# Designing a nanobody against a HEAT repeat protein

The target is a HEAT repeat domain-containing protein from Hyphomicrobiales: MYIEKDALVGRCEPVSARVVRAAHLARQCVDQHQPDQVRAQAEAALTLLLDDPSPKVRMAMADVLSTSVHSPLHIVTALVADQPEVAGYILARSTLLNDADLIDRVAYGAPTMQVLIAARPHVSFAVSAAIAELGSNDAVD

The starting nanobody, numbered sequentially along its chain: QVQLVESGGGLVQAGGSLRLSCAASGFTFSLYSIYWYRQAPGKEREWVAAIFFLGDTTEYADSVKGRFTISRDNAKNTVYLQMNSLKPEDTAVYYCYVTLGRDYWGQGTQVTVSA

Backbone model:
């Protein structure tokens, strides 16, 4: 599969196929049973897919990467800065964000982001306090 | 523990319809995207449809667009695949799938479409 060519000619492959490939690459990237070269190639391909014009493609990779501690930080950082329907995956589930990152998103984010942050399995006192000061009833844990 | 259980498969004539269900347990269902895959005899498992957890956004493989509809009921922890205008090439075992740091697959349900 020619990831560089697909990134260059983006319209040659339908969104549905790119969604599948993004999810597959994300799974390869974080799978510690894969050889280092396979994981590095997947990471490079995902880095290019951060520029994919379809948010569904970026959502597919965010969906997978937000569930793993092995996700490359630079990709997670780019995804959390993406539009809300992509960033929400990272905000709701990724353990790679620290309290400062979450507090910033509570302070400057839309109420839907506050609800997603509040729904995380673990929410620190500092993050909880930030939600309570700024939030709606939907965001309060 | 995470479990996914598919049901609703069976034998149907070409042009017919089936509705598959995937009952999920062992995780916070509403916070995870659910996928349908299928595997035909002699072929690799292929993606069919996804329903993403944010906004219930959906996407479909081109081969099923317009014929298949994925939906979810968070109150019942269940994902559905409505399959209309079925063709013999839709014959496969259908699996639901979720990732929660590792991959979880159901055991699958057989769909057979006779000519």
């Amino acid at each position: 599969m020619y990831i560089e060519k697909d990134a260059l000619v983006g319209r040659c492959e339908p969104v549905s196929a790119r969604v599948v490939r993004a999810a597959h690459l994300a799974r390869q990237c974080v799978d510690q049973h894969q050889p280092d070269q396979v994981r590095a190639q997947a990471e490079a391909a995902l880095t290019l897919l951060l520029d994919d014009p379809s948010p569904k493609v970026r959502m597919a990779m965010a969906d997978v990467l937000s569930t793993s501690v092995h996700s490359p930080l630079h990709i997670v950082t780019a995804l959390v800065a993406d539009q809300p329907e992509v960033a929400g995956y990272i905000l709701a589930r990724s353990t790679l964000l620290n309290d400062a990152d979450l507090i910033d998103r509570v302070a400057y984010g839309a109420p839907t982001m506050q609800v997603l942050i509040a729904a995380r399995p673990h929410v620190s006192f500092a993050v909880s306090a930030a939600i309570a000061e700024l939030g709606s009833n939907d965001a309060v844990d | 523990q995470v479990q996914l259980v598919e049901s609703g498969g069976g034998l149907v004539q070409a042009g017919g319809s089936l509705r598959l269900s995937c009952a999920a347990s062992g995780f916070t269902f509403s916070l995870y995207s659910i996928y349908w895959y299928r595997q035909a005899p002699g072929k690799e498992r292929e993606w069919v449809a996804a329903i993403f957890f944010l906004g219930d956004t959906t996407e479909y493989a081109d081969s099923v667009k317009g014929r298949f509809t994925i939906s979810r009921d968070n109150a019942k922890n269940t994902v559905y695949l409505q399959m209309n205008s079925l063709k013999p090439e839709d014959t496969a075992v259908y699996y639901c799938y979720v990732t929660l740091g590792r991959d979880y697959w159901g055991q699958g349900t057989q769909v057979t479409v006779s000519a």

Every structure here, and every gain, loss or tie, is a computational estimate rather than a measurement.

## Round 1

Do Y to F at position 32 and L to F at 54 weaken or strengthen the association? The binder's Y32, in CDR1, rests against target R93, while L54, in CDR2, nestles among target E85, G88, Y89 and L116.

They weaken it, by prediction. The variant cannot be placed reliably, so its contacts offer no explanation.

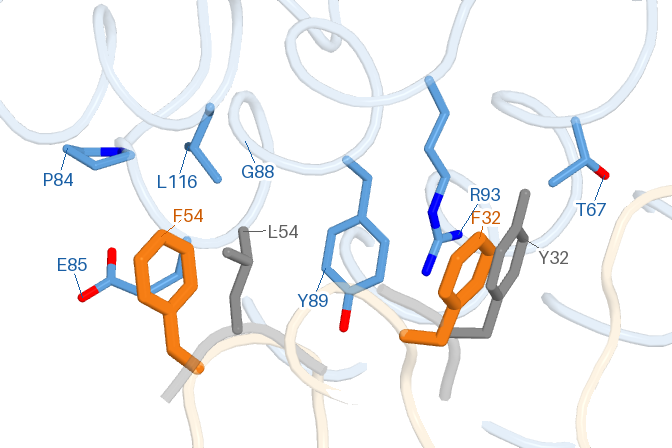
Positions 32 (Y to F) and 54 (L to F) near target R93, Y89 and L116, with old side chains gray, new ones orange and target residues blue. Only one of the repeated predictions is pictured each time, with dashes for its possible hydrogen bonds; the text follows the consensus of the predictions, so the two can differ.

## Round 2

F to N at position 52, L to Y at 54 and G to L at 101: gain, loss or wash? The binder's F52, L54's neighbor in CDR2, covers target M59, A60 and Y89. In CDR3, G101 hydrogen-bonds through its backbone to target T67.

A large predicted loss, with no trustworthy binding mode. Putting a small amide on a hydrophobic patch may be costly, but any of these substitutions could be responsible.

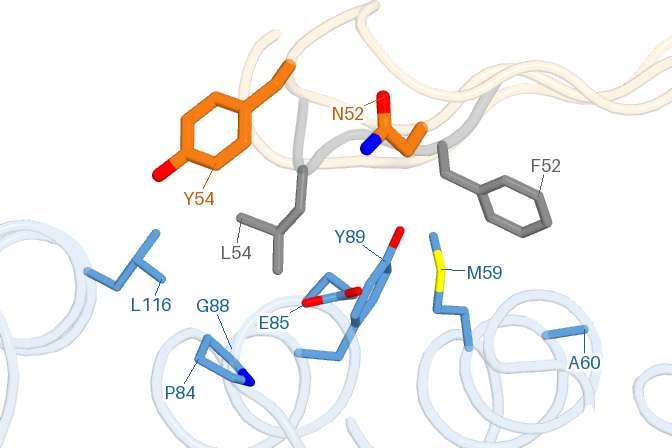
Positions 52 (F to N) and 54 (L to Y), laid onto the earlier pose near target M59, A60 and Y89.

## Round 3

Do Y to K at position 32 and F to R at 53 improve binding? Both binder rings lie against target R93, and F53 also meets Y89.

No, predicted binding is much worse, and the placement is uncertain. Plausibly, new positive charges are unwelcome beside the target's arginine.

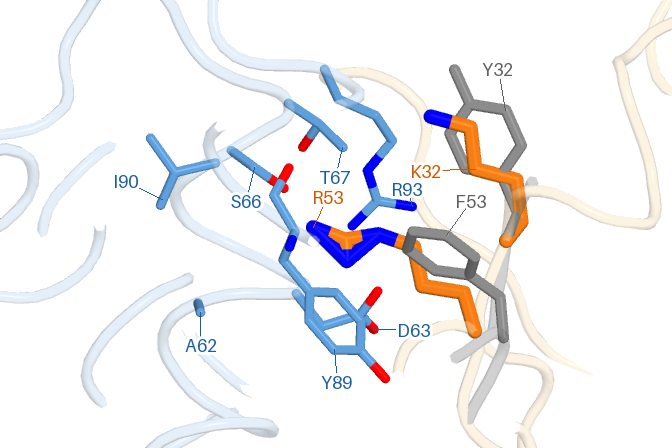
Positions 32 (Y to K) and 53 (F to R), laid onto the earlier pose near target Y89 and R93.

## Round 4

What do L to F at position 54, T to S at 57 and L to R at 100 do to the association? Beyond L54's niche, these involve binder T57, which leans on target K56 and M59, and L100, which grazes target T67.

They are predicted to weaken it, again without a dependable structure. A ring at 54 has now featured in several losses and may be too bulky, though it always comes with other changes.

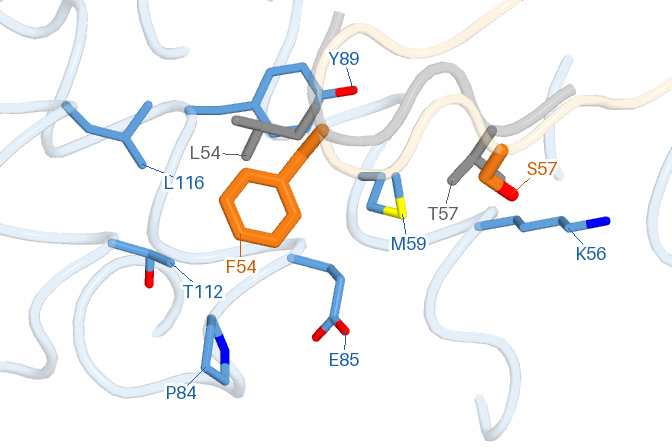
Positions 54 (L to F) and 57 (T to S) near target K56, M59, Y89 and L116.

## Round 5

Is Y to F at position 32 with L to N at 100 a gain, a loss or a wash? The binder's Y32 contacts target R93, and L100 sits at the fringe by target T67.

A predicted gain, and this becomes the running best. F32 stays against R93, and N100 only skims T67. Binder S33 gains a hydrogen bond to target Y89 and T99 reaches target D63, while F53 leaves R93. The loops may settle better, though neither substitution can claim the credit alone. The result also points suspicion in round 1 toward F54.

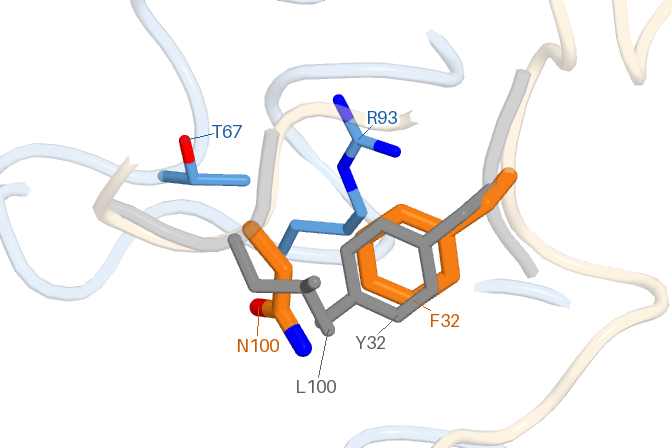
Positions 32 (Y to F) and 100 (L to N) beside target T67 and R93.

## Round 6

Does T to I at position 58 improve binding? This CDR2 threonine makes a backbone hydrogen bond to target K56.

No, the prediction is worse. The bond disappears, and I58 hardly reaches K56. Since isoleucine has the same backbone atoms, the likely cause is a small shift in the strand.

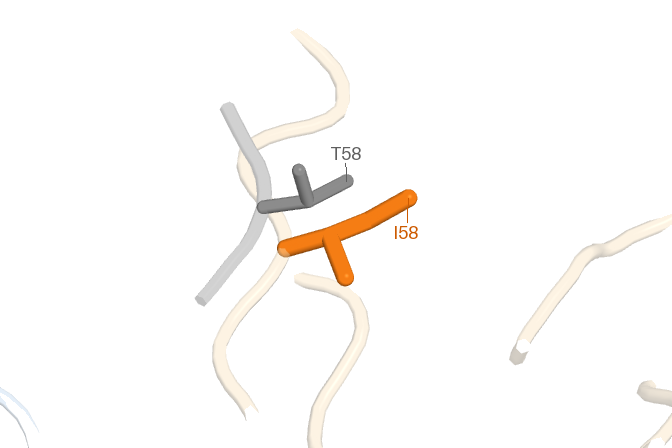
Position 58 (T to I), with no target residue close enough to draw.

## Round 7

Does S to N at position 33 weaken or strengthen the association? In the running best, this CDR1 serine hydrogen-bonds to target Y89.

It strengthens it in the model, and N33 is carried forward. Asparagine keeps the bond and also fits against target D63 and Y89. Binder F52 picks up target V19, while Y97 loses its packing with target R27. The longer side chain probably fills space that serine leaves empty while remaining polar enough for these neighbors.

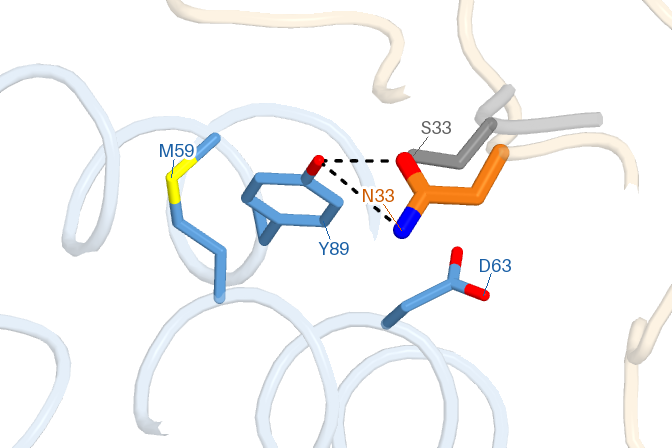
Position 33 (S to N) among target M59, D63 and Y89.

## Round 8

Gain, loss or wash for G to D at position 101 with D to A at 103? In the binder's CDR3, G101 has its backbone bond to target T67, and D103 brushes target R27.

A predicted wash, so the running best stands. D101 and A103 make only glancing contact. New hydrogen bonds join binder T99 to target R27 and N100's backbone to T67, but those from Y35 to target D63 and from D62 to target S16 vanish. These trades may simply cancel.

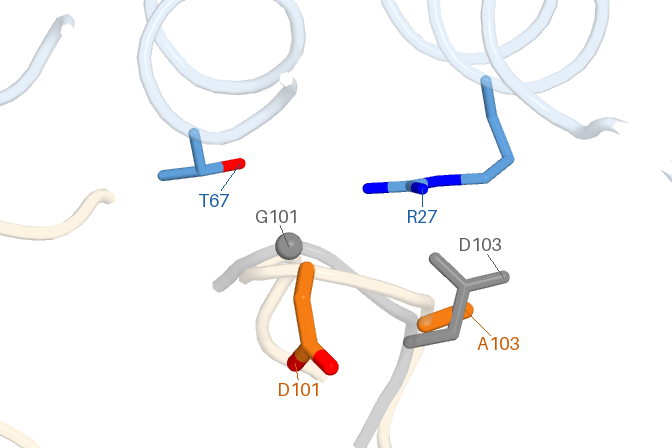
Positions 101 (G to D) and 103 (D to A) near target R27 and T67.

## Round 9

Do T to P at position 99, G to D at 101 and R to P at 102 improve binding? Binder T99 lies against target D63 and V64, G101 bonds to target T67, and R102 has no lasting contact.

Yes, by prediction, and all three enter the running best. D101 forms a salt bridge with target R27, hydrogen-bonds to S68, retains the backbone bond to T67 and meets V30. P99 rests on R27 and V64, while P102 stays clear of the target. Backbone bonds appear from binder N100 to R27 and from L54 to target Y89, although Y35 and D62 again lose their hydrogen bonds.

Why does this aspartate engage when it scarcely did in round 8? Prolines restrict the backbone and may hold it in place. D103 is also retained this time, so the cause is not isolated.

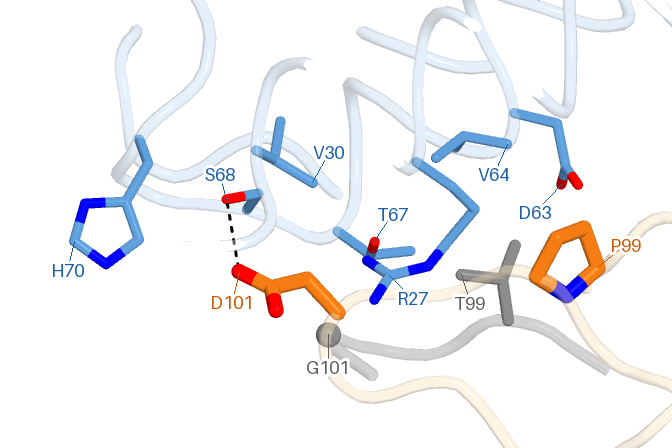
Positions 99 (T to P) and 101 (G to D) beside target R27, V64, T67 and S68.

## Round 10

Do F to Y at position 32 and E to D at 59 weaken or strengthen the association? Binder F32 now touches target T67 and R93. E59, in CDR2, lies by target S16 and forms a salt bridge with K56.

They weaken it sharply in the prediction. D59 keeps S16 but loses K56, and Y32 keeps R93 but loses T67. Backbone bonds from binder N33 and L54 also go. Aspartate, one carbon shorter, probably cannot reach the lysine, though the tyrosine may share the blame.

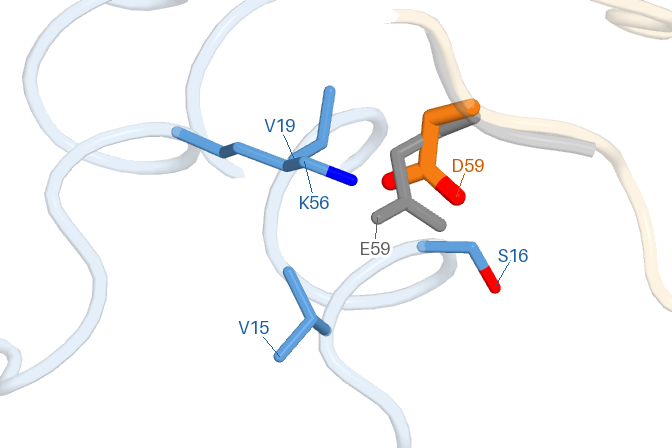
Position 59 (E to D) near target S16, V19 and K56.

## Round 11

T to Y at position 57, P to Q at 99 and N to Y at 100: gain, loss or wash? Binder T57 now hydrogen-bonds to target K56, P99 sits on target R27 and V64, and N100 contacts target T67 while its backbone bonds to R27.

A large predicted loss. Y57 spreads onto target M59 and E85, and Q99 adds D63, yet the hydrogen bonds at 57 and 100 disappear, as do the backbone bonds of N33 and L54. Larger side chains may touch more surface while nudging the loops out of register.

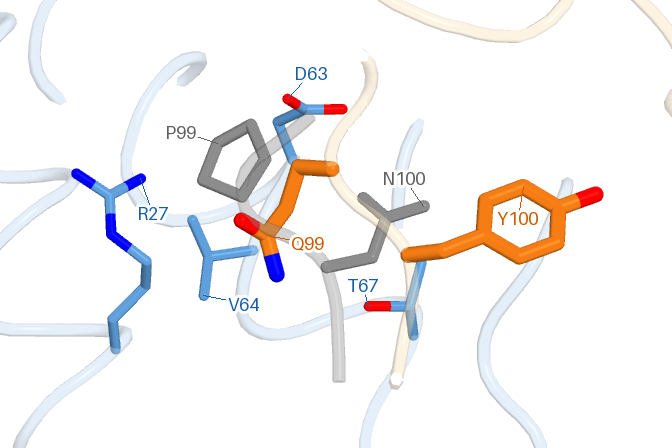
Positions 99 (P to Q) and 100 (N to Y) near target R27, D63, V64 and T67.

## Round 12

Do F to Y at position 32 and N to S at 33, both starting residues, improve binding? Binder F32 spans target T67 and R93, while N33 fits against and hydrogen-bonds to target D63 and Y89.

No, predicted binding falls. Y32 only brushes R93, and S33 bonds to D63 but loses Y89. CDR2 shifts too, giving up hydrogen bonds from F53 to Y89 and from T57 to target K56. This fits round 7's preference for asparagine, leaving tyrosine's share uncertain.

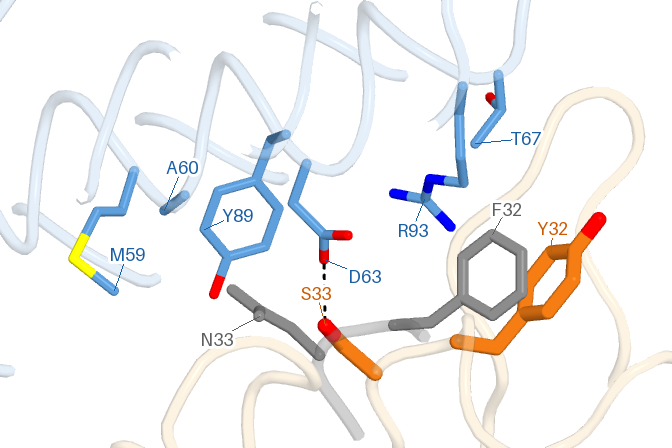
Positions 32 (F to Y) and 33 (N to S) near target D63, T67, Y89 and R93.

## Round 13

Is the association weaker or stronger with N to K at position 33, L to I at 54 and D to I at 101? Binder N33 links target D63 and Y89, L54 fills the niche by target L116, and D101 holds target R27, T67 and S68.

Much weaker, by prediction, with no reliable arrangement to inspect. Isoleucine cannot make D101's salt bridge, and lysine may crowd N33's site, but the effects cannot be separated.

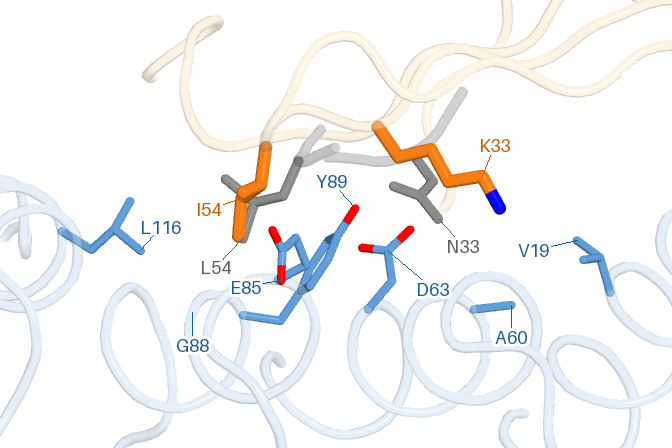
Positions 33 (N to K) and 54 (L to I) near target D63, Y89 and L116.

## Round 14

Are Y to N at position 35, L to D at 54 and D to L at 101 a gain, a loss or a wash? Binder Y35 lightly touches target V19, A23 and A60, L54 sits among target E85, G88, Y89 and L116, and D101 pairs with target R27.

A large predicted loss, and the binder docks differently. D54 has no stable partner, while N35 and L101 merely graze target E13 and L48, respectively. An acid in a largely hydrophobic niche beside E85, and a leucine where a salt bridge stood, probably both disfavor the earlier site.

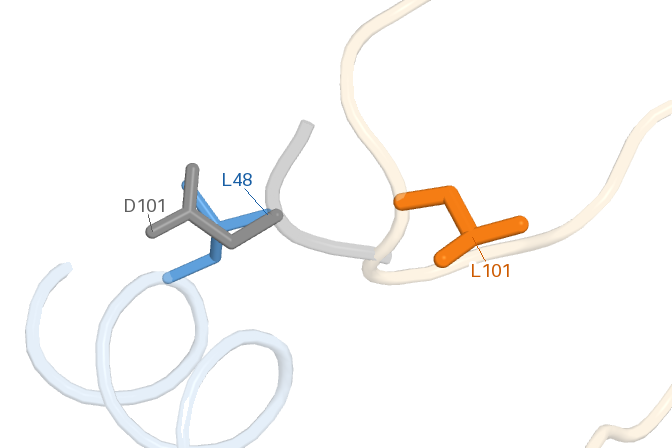
Position 101 (D to L) near target L48, with the old binder laid onto the new pose.

## Round 15

Does F to W at position 52 improve binding? The binder's F52 now lies against target V19, K56 and M59.

No, the model makes it worse. W52 keeps those contacts and adds a hydrogen bond to K56's backbone, but binder T57 loses its own bond to K56. The larger ring may disturb its neighbor, so an added bond need not mean a net gain.

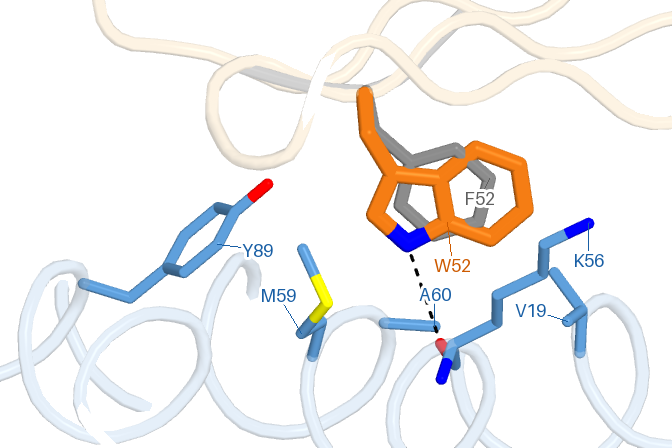
Position 52 (F to W) among target V19, K56, M59, A60 and Y89.

## What the target wants

The overall best is the round 9 design, which carries F32, N33, P99, N100, D101 and P102 and is predicted to bind far better than the start: QVQLVESGGGLVQAGGSLRLSCAASGFTFSLFNIYWYRQAPGKEREWVAAIFFLGDTTEYADSVKGRFTISRDNAKNTVYLQMNSLKPEDTAVYYCYVPNDPDYWGQGTQVTVSA

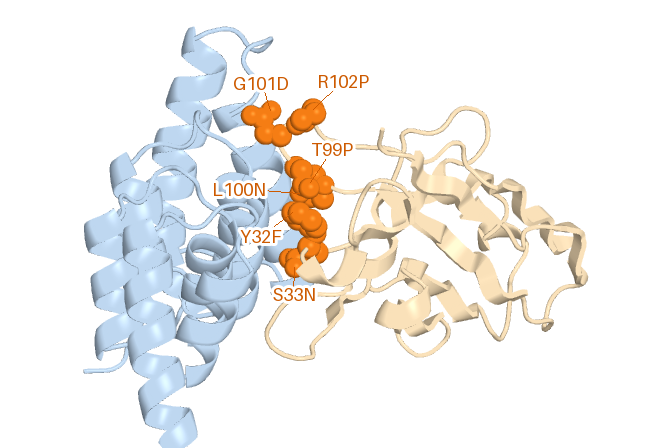
The final complex, with the target pale blue, the binder pale orange and side chains that differ from the start as orange spheres.

Around target D63, Y89 and R93, the predictions favor uncharged binder residues: phenylalanine at 32 and 53, and asparagine at 33, the only gain isolated to one substitution. They favor phenylalanine over tryptophan at 52, against target M59, and keeping leucine at 54, by target L116, though 54 is never varied alone.

Acids suit the target's other positive charges. Binder E59 reaches target K56, supported by hydrogen bonds from T57 and T58, while D101 and D103 pair with target R27 from a loop containing P99, N100 and P102. Binder W47, against target S16 and V20, and L31, with a backbone bond to R93, also contribute but go untested.

The predictions argue against extra bulk at 52 and isoleucine at 58. Less certainly, since these come in combinations, they disfavor positive charges near target R93, rings or acids at 54, a shorter acid at 59 and hydrophobic replacements for D101.